# Reshaping a minibinder's interface with a LysR family regulator

The target was a LysR family transcriptional regulator from Actinomycetes, and the sequence used may represent only one domain of it. Its site combined an exposed β-strand edge, neighbouring helices and a loop rich in proline and tryptophan.

Target sequence: MPDPPSAADLDLRLVRYFTVVAAHQRFGRAAEELHLTQPSLSRQIRRLERQLGARLLDRTPQGSRLTGAGEAFLPRARELLRAAAQATTEARAAARPRRIVVGWTSGLFVTPAVRQLRRRHPDCEVSTQHLDWRQCREALLDRRVDAVVSRLPWPPRAWP

The starting design, a 78-residue minibinder: GPVEWYLIIYMELFKDLNIEEGDNLSIYEEEEEEEDDEEDEDDKLVMIILEVDDDDEEGWEEVQEVLLKILEKILEKK

The two are predicted to dock like this:
């Protein structure tokens, strides 16, 4: 016995097409906005309607109108599209590389620690910045660097 | 002879690292000047000094391990 059609398989692209048709109330104008032919858009709407098991739009001499099911679905369709956009934005923000800047003052070559950090965390942006020892405190306080490595004392007053 | 390495970081980060003083590792908090702005309390710095002989590869590796530990902790907090 076959299972009934599942609404969970909705195609968000078709949902978006429906919202554009609903906004214009004319297939022709919606097709122009979507850069589709009118027959192509009509077929995509029918595909959505089959997925839902309900007609969403009626054609009329004046254009198109929402059915009762269309009126019920439209606010949910808009919510689905907003949620998808938000999910995409959040996923991209989480994938953005974190950044660490290490200041240094001596003749240090890029330290093994920085190389190892890059190896262990390839998604992290690791930079080094050469500083004069007089710049170290200010660079930290201005948040231009996250840590400083030096071979000379800073501040000089800590030296005898 | 010995070479001193200075690692300078924020006090708030240092408190989370559980780094203890030892024979070759000293910890110095930035001295507060009288009349400092109250906003400077959140920007207090700590200097970690590691003394390593020039030819001591194990000591040099220890410096690198301490630095790496600090950098990974910074990464966790971002």
């Amino acid at each position: 016995m076959p299972d009934p059609p599942s609404a969970a398989d909705l195609d968000l692209r078709l949902v978006r097409y429906f919202t554009v048709v609903a906004a214009h109330q004319r297939f022709g104008r919606a097709a122009e906005e979507l850069h589709l032919t009118q027959p192509s858009l009509s077929r995509q709407i029918r595909r959505l309607e089959r997925q839902l098991g309900a007609r969403l739009l009626d054609r009329t001499p004046q254009g198109s109108r929402l059915t009762g099911a269309g009126e019920a679905f439209l606010p949910r369709a808009r919510e689905l599209l907003r949620a998808a956009a938000q999910a995409t934005t959040e996923a991209r923000a989480a994938a953005r590389p974190r950044r660490i800047v290490v200041g240094w003052t001596s003749g240090l070559f890029v330290t093994p620690a920085v190389r190892q950090l890059r190896r262990r965390h390839p998604d992290c942006e690791v930079s080094t910045q050469h500083l004069d020892w007089r710049q170290c405190r200010e660079a930290l306080l201005d948040r231009r660097v996250d840590a400083v490595v030096s071979r000379l004392p800073w501040p000089p007053r800590a030296w005898p | 002879g010995p070479v001193e390495w200075y690692l300078i970081i924020y006090m708030e980060l240092f408190k989370d690292l559980n780094i203890e003083e030892g024979d070759n590792l000293s910890i110095y908090e930035e001295e507060e000047e009288e009349e400092d702005d109250e906003e400077d309390e959140d920007d207090k710095l700590v200097m970690i000094i590691l003394e390593v002989d020039d030819d001591d590869e194990e000591g040099w590796e220890e410096v690198q391990e301490v630095l790496l530990k600090i950098l990974e902790k910074i990464l966790e907090k971002k």

All structures and binding outcomes described here were predicted by computer, and none was measured.

In the starting model, the binder's first strand paired with the target's strand at Val148 and Ser150, while its C-terminal helix lay across target residues including Ile100, Ala113 and Leu117. Each variant was compared with its parent, the best design up to that point. Residues numbered 78 or below in this account belong to the binder, and those with higher numbers to the target.

## The paired strand and the C-terminal helix

The variant combining Tyr6Asn and Lys78Glu, modelled with the target, was seemingly no different as a binder, so the parent stayed. Tyr6, in the first strand, had lain along the target from Ser150 to Pro153. Asn6 covered less surface but kept the backbone hydrogen bond with Ser150 and added one to the backbone of Leu152. At the C-terminus, Glu78 lost the lysine's salt bridge with target Asp146 and its hydrogen bond to the Arg99 backbone. New contacts elsewhere, including a salt bridge from binder Asp54 to target Arg151, may have offset the losses.

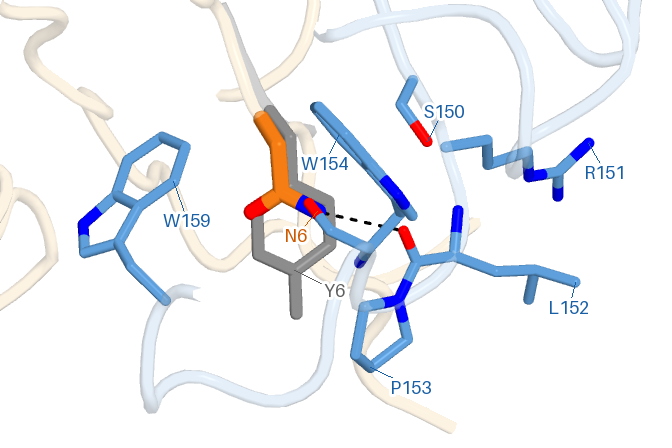
Tyr6Asn beside target Ser150 to Trp154 and Trp159, with the old side chain in gray, the new one in orange and the target's residues in blue. Throughout, dashed lines are the polar contacts of just the one model drawn; the text counts only contacts that most of the models share.

Leu68Glu with Leu75Val was probably a wash for predicted binding, and neither was kept. Both lay in the C-terminal helix. Leu68 had rested against target Gln116 and Leu117, whereas Glu68 met Ala113 and Gln116. The shorter Val75 no longer reached Cys124, but stayed against Ile100 and His121 and picked up Leu117. That suggested the hydrophobic patch remained adequately covered.

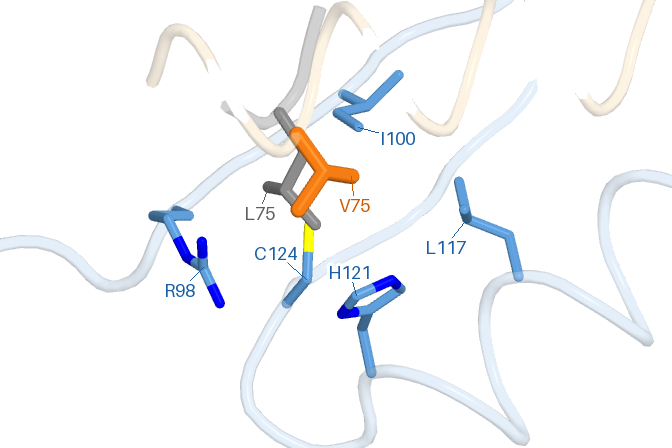
Leu75Val among target Arg98, Ile100, Leu117, His121 and Cys124.

## The binder's sheet, facing target Leu140 and Trp154

The predicted effect of Tyr6Leu together with Leu45Glu was to reduce target engagement, and the pair was dropped. Leu6 preserved the backbone pairing with target Ser150 and touched Leu152 and Trp154, but left Arg151 and Pro153. In the third strand, Leu45 had nestled against target Leu140, and Glu45 exchanged that contact for a salt bridge with Arg137. This variant alone could not show which replacement was responsible.

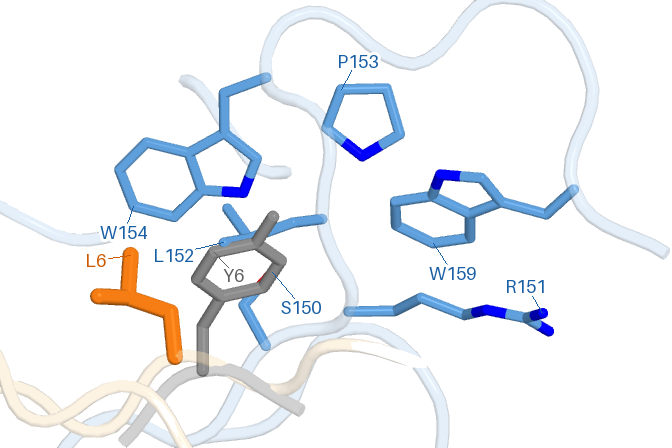
Tyr6Leu alongside target Ser150 to Trp154 and Trp159.

Judged against the parent, Leu45Gly diminished predicted binding and was discarded. With no side chain, Gly45 could not reach target Leu140 and only grazed Trp159. Binder Ile8 also lost its side-chain contact with target Val148. The likely cost was the missing hydrophobic cover over Leu140, although glycine is also a poor strand former.

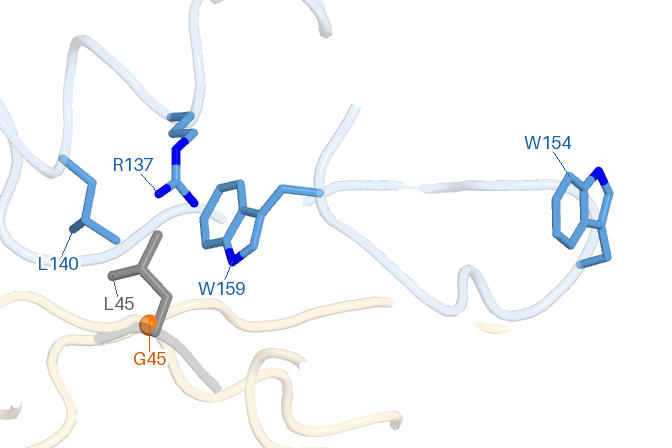
Leu45Gly near target Arg137, Leu140, Trp154 and Trp159.

The binder bearing Leu45Glu alone was predicted to stick to the target less well than the parent, which remained in place. Glu45 again gave up target Leu140 and paired with Arg137. An exposed salt bridge competes with water, and this one apparently could not repay the lost nonpolar contact. Glycine and glutamate thus pointed to the same need for a hydrophobic side chain, and Leu45Glu may have been enough to explain the earlier result with Tyr6Leu.

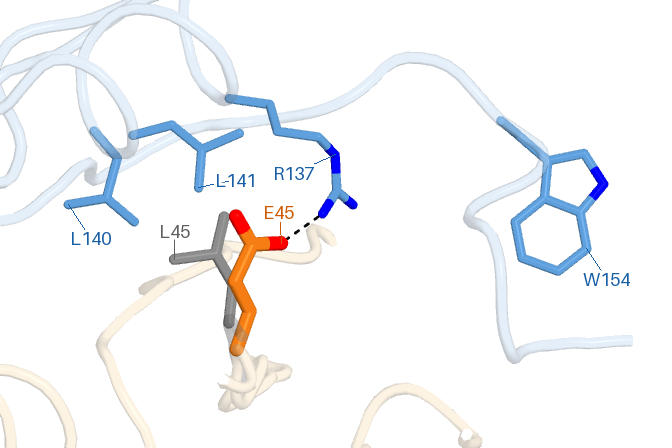
Leu45Glu with target Arg137, Leu140, Leu141 and Trp154.

## The C-terminal end and its charged neighbours

The Lys78Pro variant's predicted binding paralleled that of the parent, and it was not adopted. Proline, uncharged and unable to donate a hydrogen bond, lost the lysine's links to target Arg99 and Asp146 and merely brushed Glu90. Binder Ile74 meanwhile gained a backbone hydrogen bond to target Arg98. The terminal salt bridge seemed dispensable, perhaps because chain ends are mobile and well solvated.

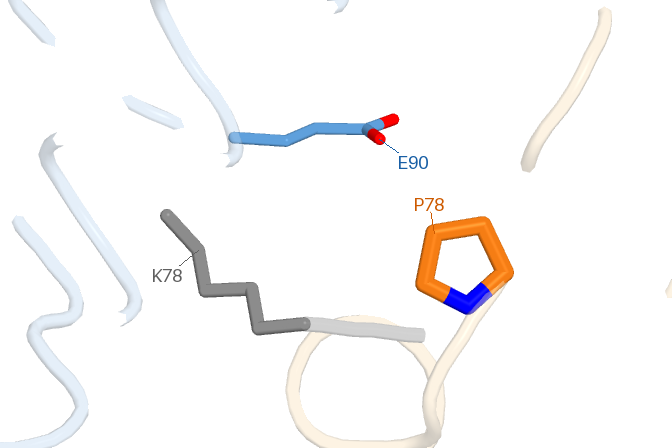
Lys78Pro near target Glu90, with the old binder superposed on the new pose.

Modelled in complex, the Glu72Asn variant appeared to bind no differently, leaving the parent unchanged. Glu72, in the C-terminal helix, had formed a salt bridge with target Arg120 and a hydrogen bond with His121. The shorter, neutral asparagine hardly reached either residue, which implied that these polar contacts contributed little overall.

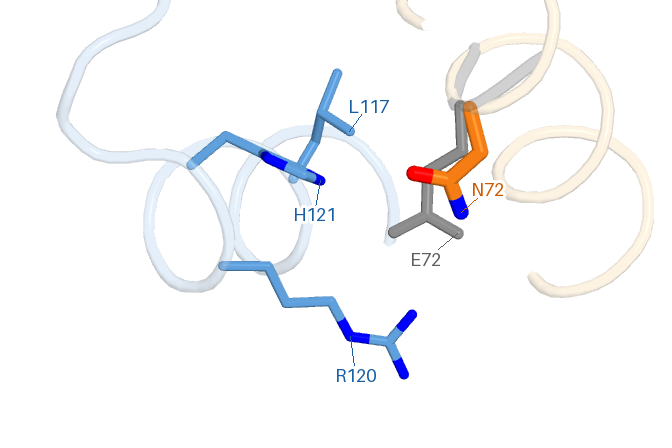
Glu72Asn facing target Leu117, Arg120 and His121.

Lys78Tyr was a probable impairment to modelled binding and was set aside. The tyrosine lay against target Arg98 in place of the lysine's contacts with Arg99 and Asp146, and binder Met47 lost touch with target Trp154. Yet the same losses had been tolerated in the variant containing Glu78, and Pro78 had also managed without the salt bridge. A bulky ring may have suited this end poorly, but the contacts did not settle the cause.

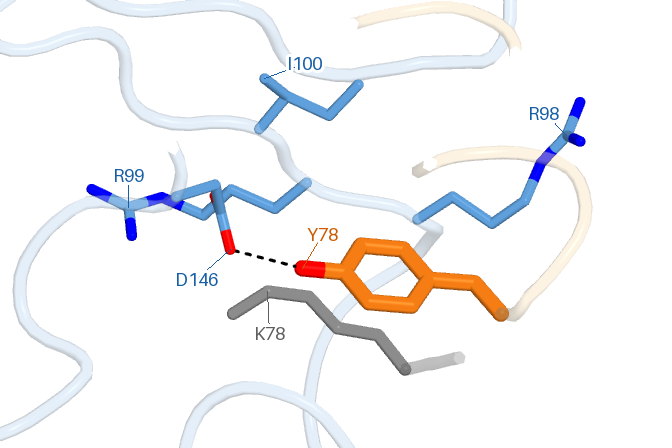
Lys78Tyr amid target Arg98, Arg99, Ile100 and Asp146.

## The second and first strands

The computed effect of Glu29Ile was to improve target engagement, and this variant became the parent. Neither side chain at this second-strand position made lasting contact with the target. The salt bridge to target Arg137 simply passed from binder Glu30 to Glu32, which did not explain the gain. Isoleucine favors β-strands and removed a charge from a very acidic stretch, so the benefit may have come indirectly, through the binder's own fold.

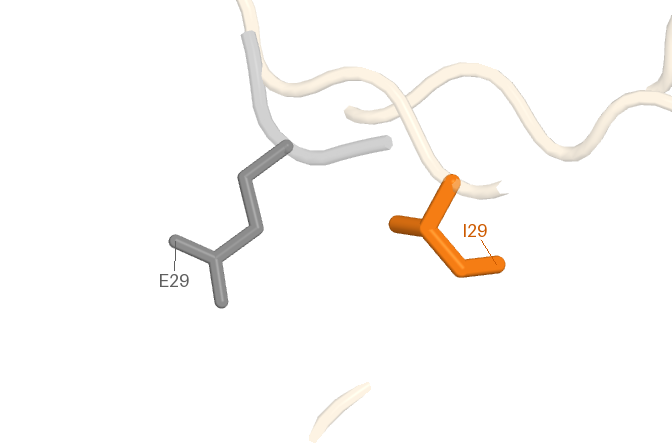
Glu29Ile, with the old binder superposed on the new pose and no target residue close enough to draw.

Judged against this new parent, Glu4Tyr with Tyr10Arg conferred improved predicted binding, and both were carried forward. Near the start of the first strand, Glu4 had only skimmed target Arg151. Tyr4 formed a backbone hydrogen bond with Leu152 and lay against Pro153, Trp154 and Pro155, ring-shaped side chains that make good partners for an aromatic residue.

At the strand's other end, Arg10 retained the tyrosine's contacts with target Leu140 and added a hydrogen bond to the Val145 backbone. It still lay against Arg143, but lost the hydrogen bond to it and brought two positive charges close together. The whole pose also shifted, with binder Val3 reaching target Arg151 and Tyr6 reaching Trp133. The extended strand pairing offered a plausible explanation, but neither replacement was tried alone, so the credit belonged to the pair.

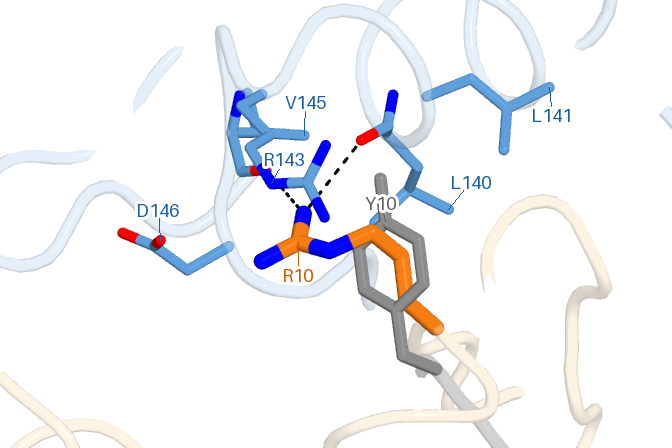
Tyr10Arg beside target Leu140, Leu141, Arg143, Val145 and Asp146.

## The acidic loop and the surroundings of the sheet

The binder bearing Glu33Asp was expected to hold the target about as well as the parent, and the replacement was not retained. This loop position had no persistent target contact before or after, and shortening the side chain preserved its charge.

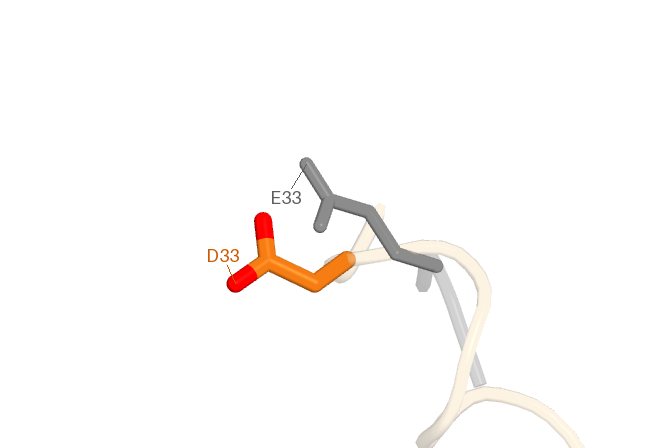
Glu33Asp, with no target residue near enough to be shown.

Predicted binding of the variant with Glu35Asp and Trp60Phe ran level with the parent's, so the parent stood. Loop position 35 stayed clear of the target. In the C-terminal helix, Phe60 rested on target Pro112 as the tryptophan had, suggesting that a smaller aromatic ring sufficed. The salt bridge between binder Asp54 and target Arg151 disappeared without evident net cost.

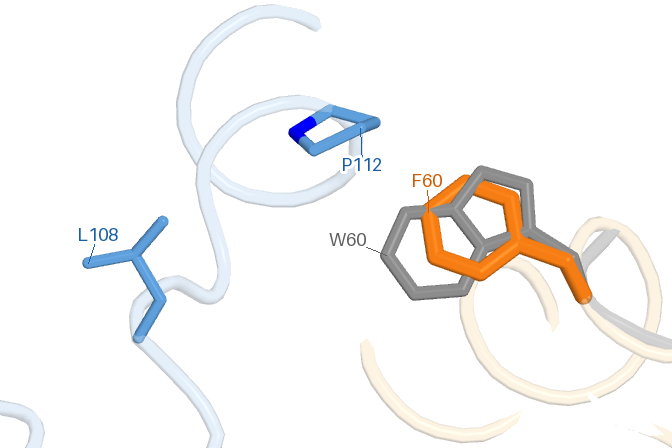
Trp60Phe next to target Leu108 and Pro112.

The variant pairing Leu7Ile with Asp43Asn seemed, in the model, to be an equivalent binder and was passed over. In the first strand, Leu7 had leaned on target Val149, whereas the β-branched Ile7 only grazed Val148. Asp43, in the binder's second helix, had by now only a faint contact with target Leu141, and Asn43 formed a hydrogen bond to Arg143. The changes could have cancelled, or each could have been minor.

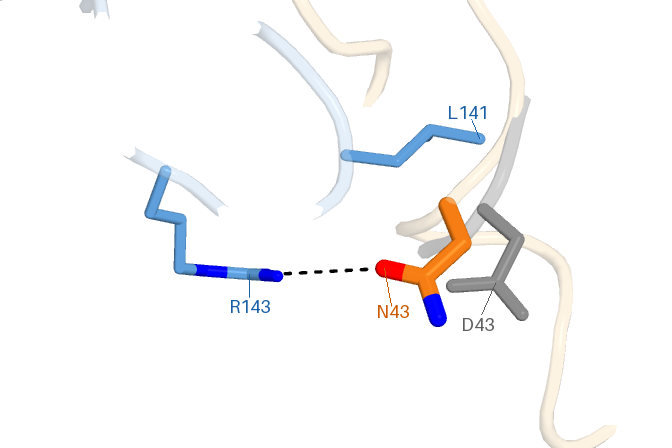
Asp43Asn near target Leu141 and Arg143.

Ile49Val probably made no difference to predicted binding and was not kept. Although one carbon smaller, the valine in the third strand still met target Pro156, so either branched hydrophobic side chain seemed adequate. Elsewhere, binder Ile8 gained contact with target Trp159 while Tyr6 left Trp133.

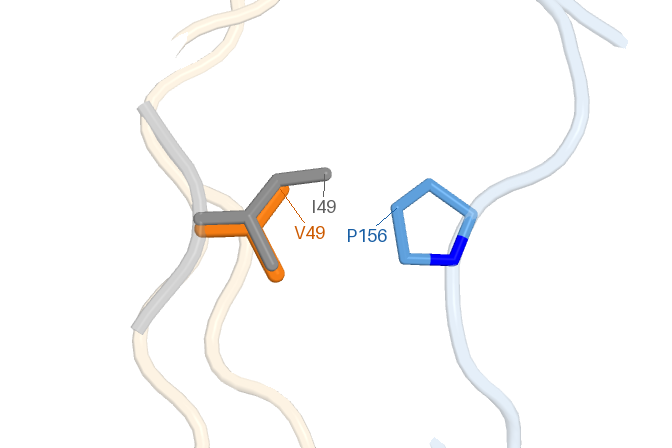
Ile49Val against target Pro156.

With Pro2Lys, computed target engagement was comparable to that of the parent, which was retained. Proline and lysine alike made only glancing contact with target Pro153, so there was little interaction to gain or lose at this N-terminal position.

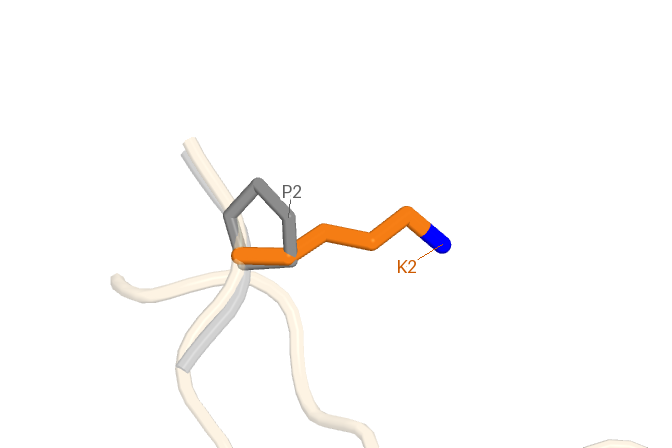
Pro2Lys, with no target residue within drawing range.

Relative to the parent, Ser26Lys with Ile49Val brought no appreciable change in predicted binding, and neither was carried forward. Position 26, in the second strand, did not engage the target as serine or as lysine. Val49 again touched target Pro156, now joined by binder Met47, consistent with the result for Ile49Val alone.

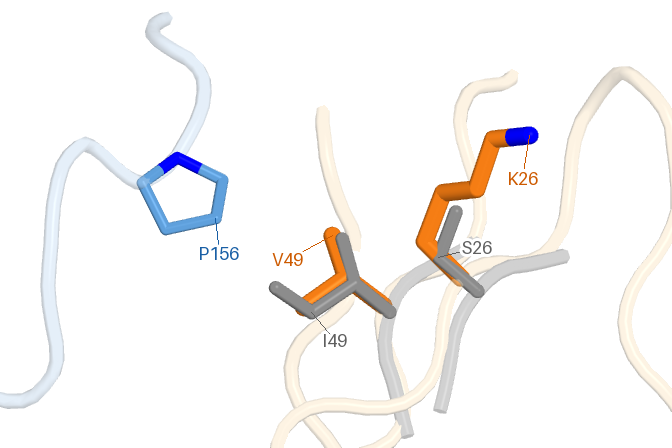
Ile49Val beside target Pro156, in the variant that also carried Ser26Lys.

The binder bearing only Asp43Asn was predicted to stick as well as the parent, and it did not displace it. Like the aspartate, Asn43 made only marginal contact, skirting target Leu141 and Arg143. The hydrogen bond seen alongside Leu7Ile did not recur, so it was probably not a dependable feature.

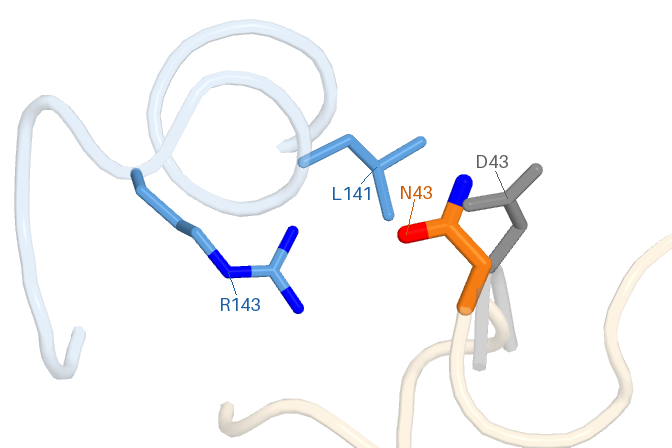
Asp43Asn as a single replacement, with target Leu141 and Arg143.

## The interface as a whole

The best design carried Glu4Tyr, Tyr10Arg and Glu29Ile. Its predicted binding surpassed that of the starting design, and its interface was modelled with confidence.

Final sequence: GPVYWYLIIRMELFKDLNIEEGDNLSIYIEEEEEEDDEEDEDDKLVMIILEVDDDDEEGWEEVQEVLLKILEKILEKK

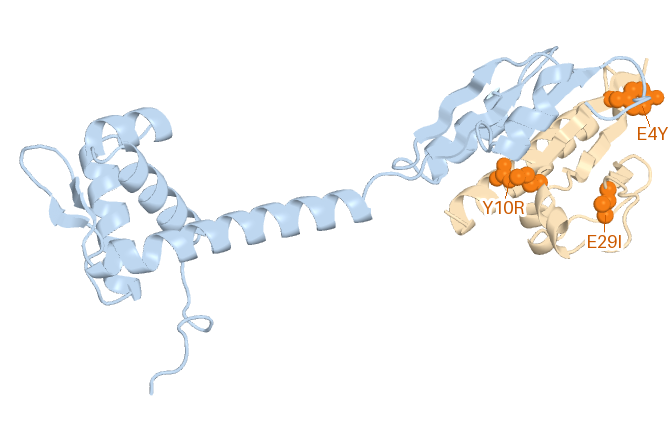
The final complex, with the target in pale blue, the binder in pale orange and the side chains that differ from the start as orange spheres.

The predictions favored a binder whose first strand paired with target Val148, Ser150 and Leu152. Tyr4 against Pro153 to Pro155 and Arg10 near the backbone of Leu140 and Val145 were favored as a combination. Behind that strand, the clearest preference was for a hydrophobic side chain such as leucine at position 45, covering target Leu140. Isoleucine was preferred to glutamate at position 29, despite making no steady contact.

The C-terminal helix supplied the other hydrophobic face, with an aromatic residue at position 60 on target Pro112 and aliphatic residues at 67, 71, 74 and 75 over Ala113, Val102, Leu117 and Ile100. Of these, 67, 71 and 74 were never varied, nor were Trp5, Ile8 and Ile9 in the first strand, so their roles rested on modelled contacts alone.

Salt bridges from positions 72 and 78 appeared optional, and conservative changes in the acidic loop offered no predicted gain. The predictions argued against tyrosine at position 78, and against stripping away the side chain at position 45 or trading its hydrophobic contact for a salt bridge.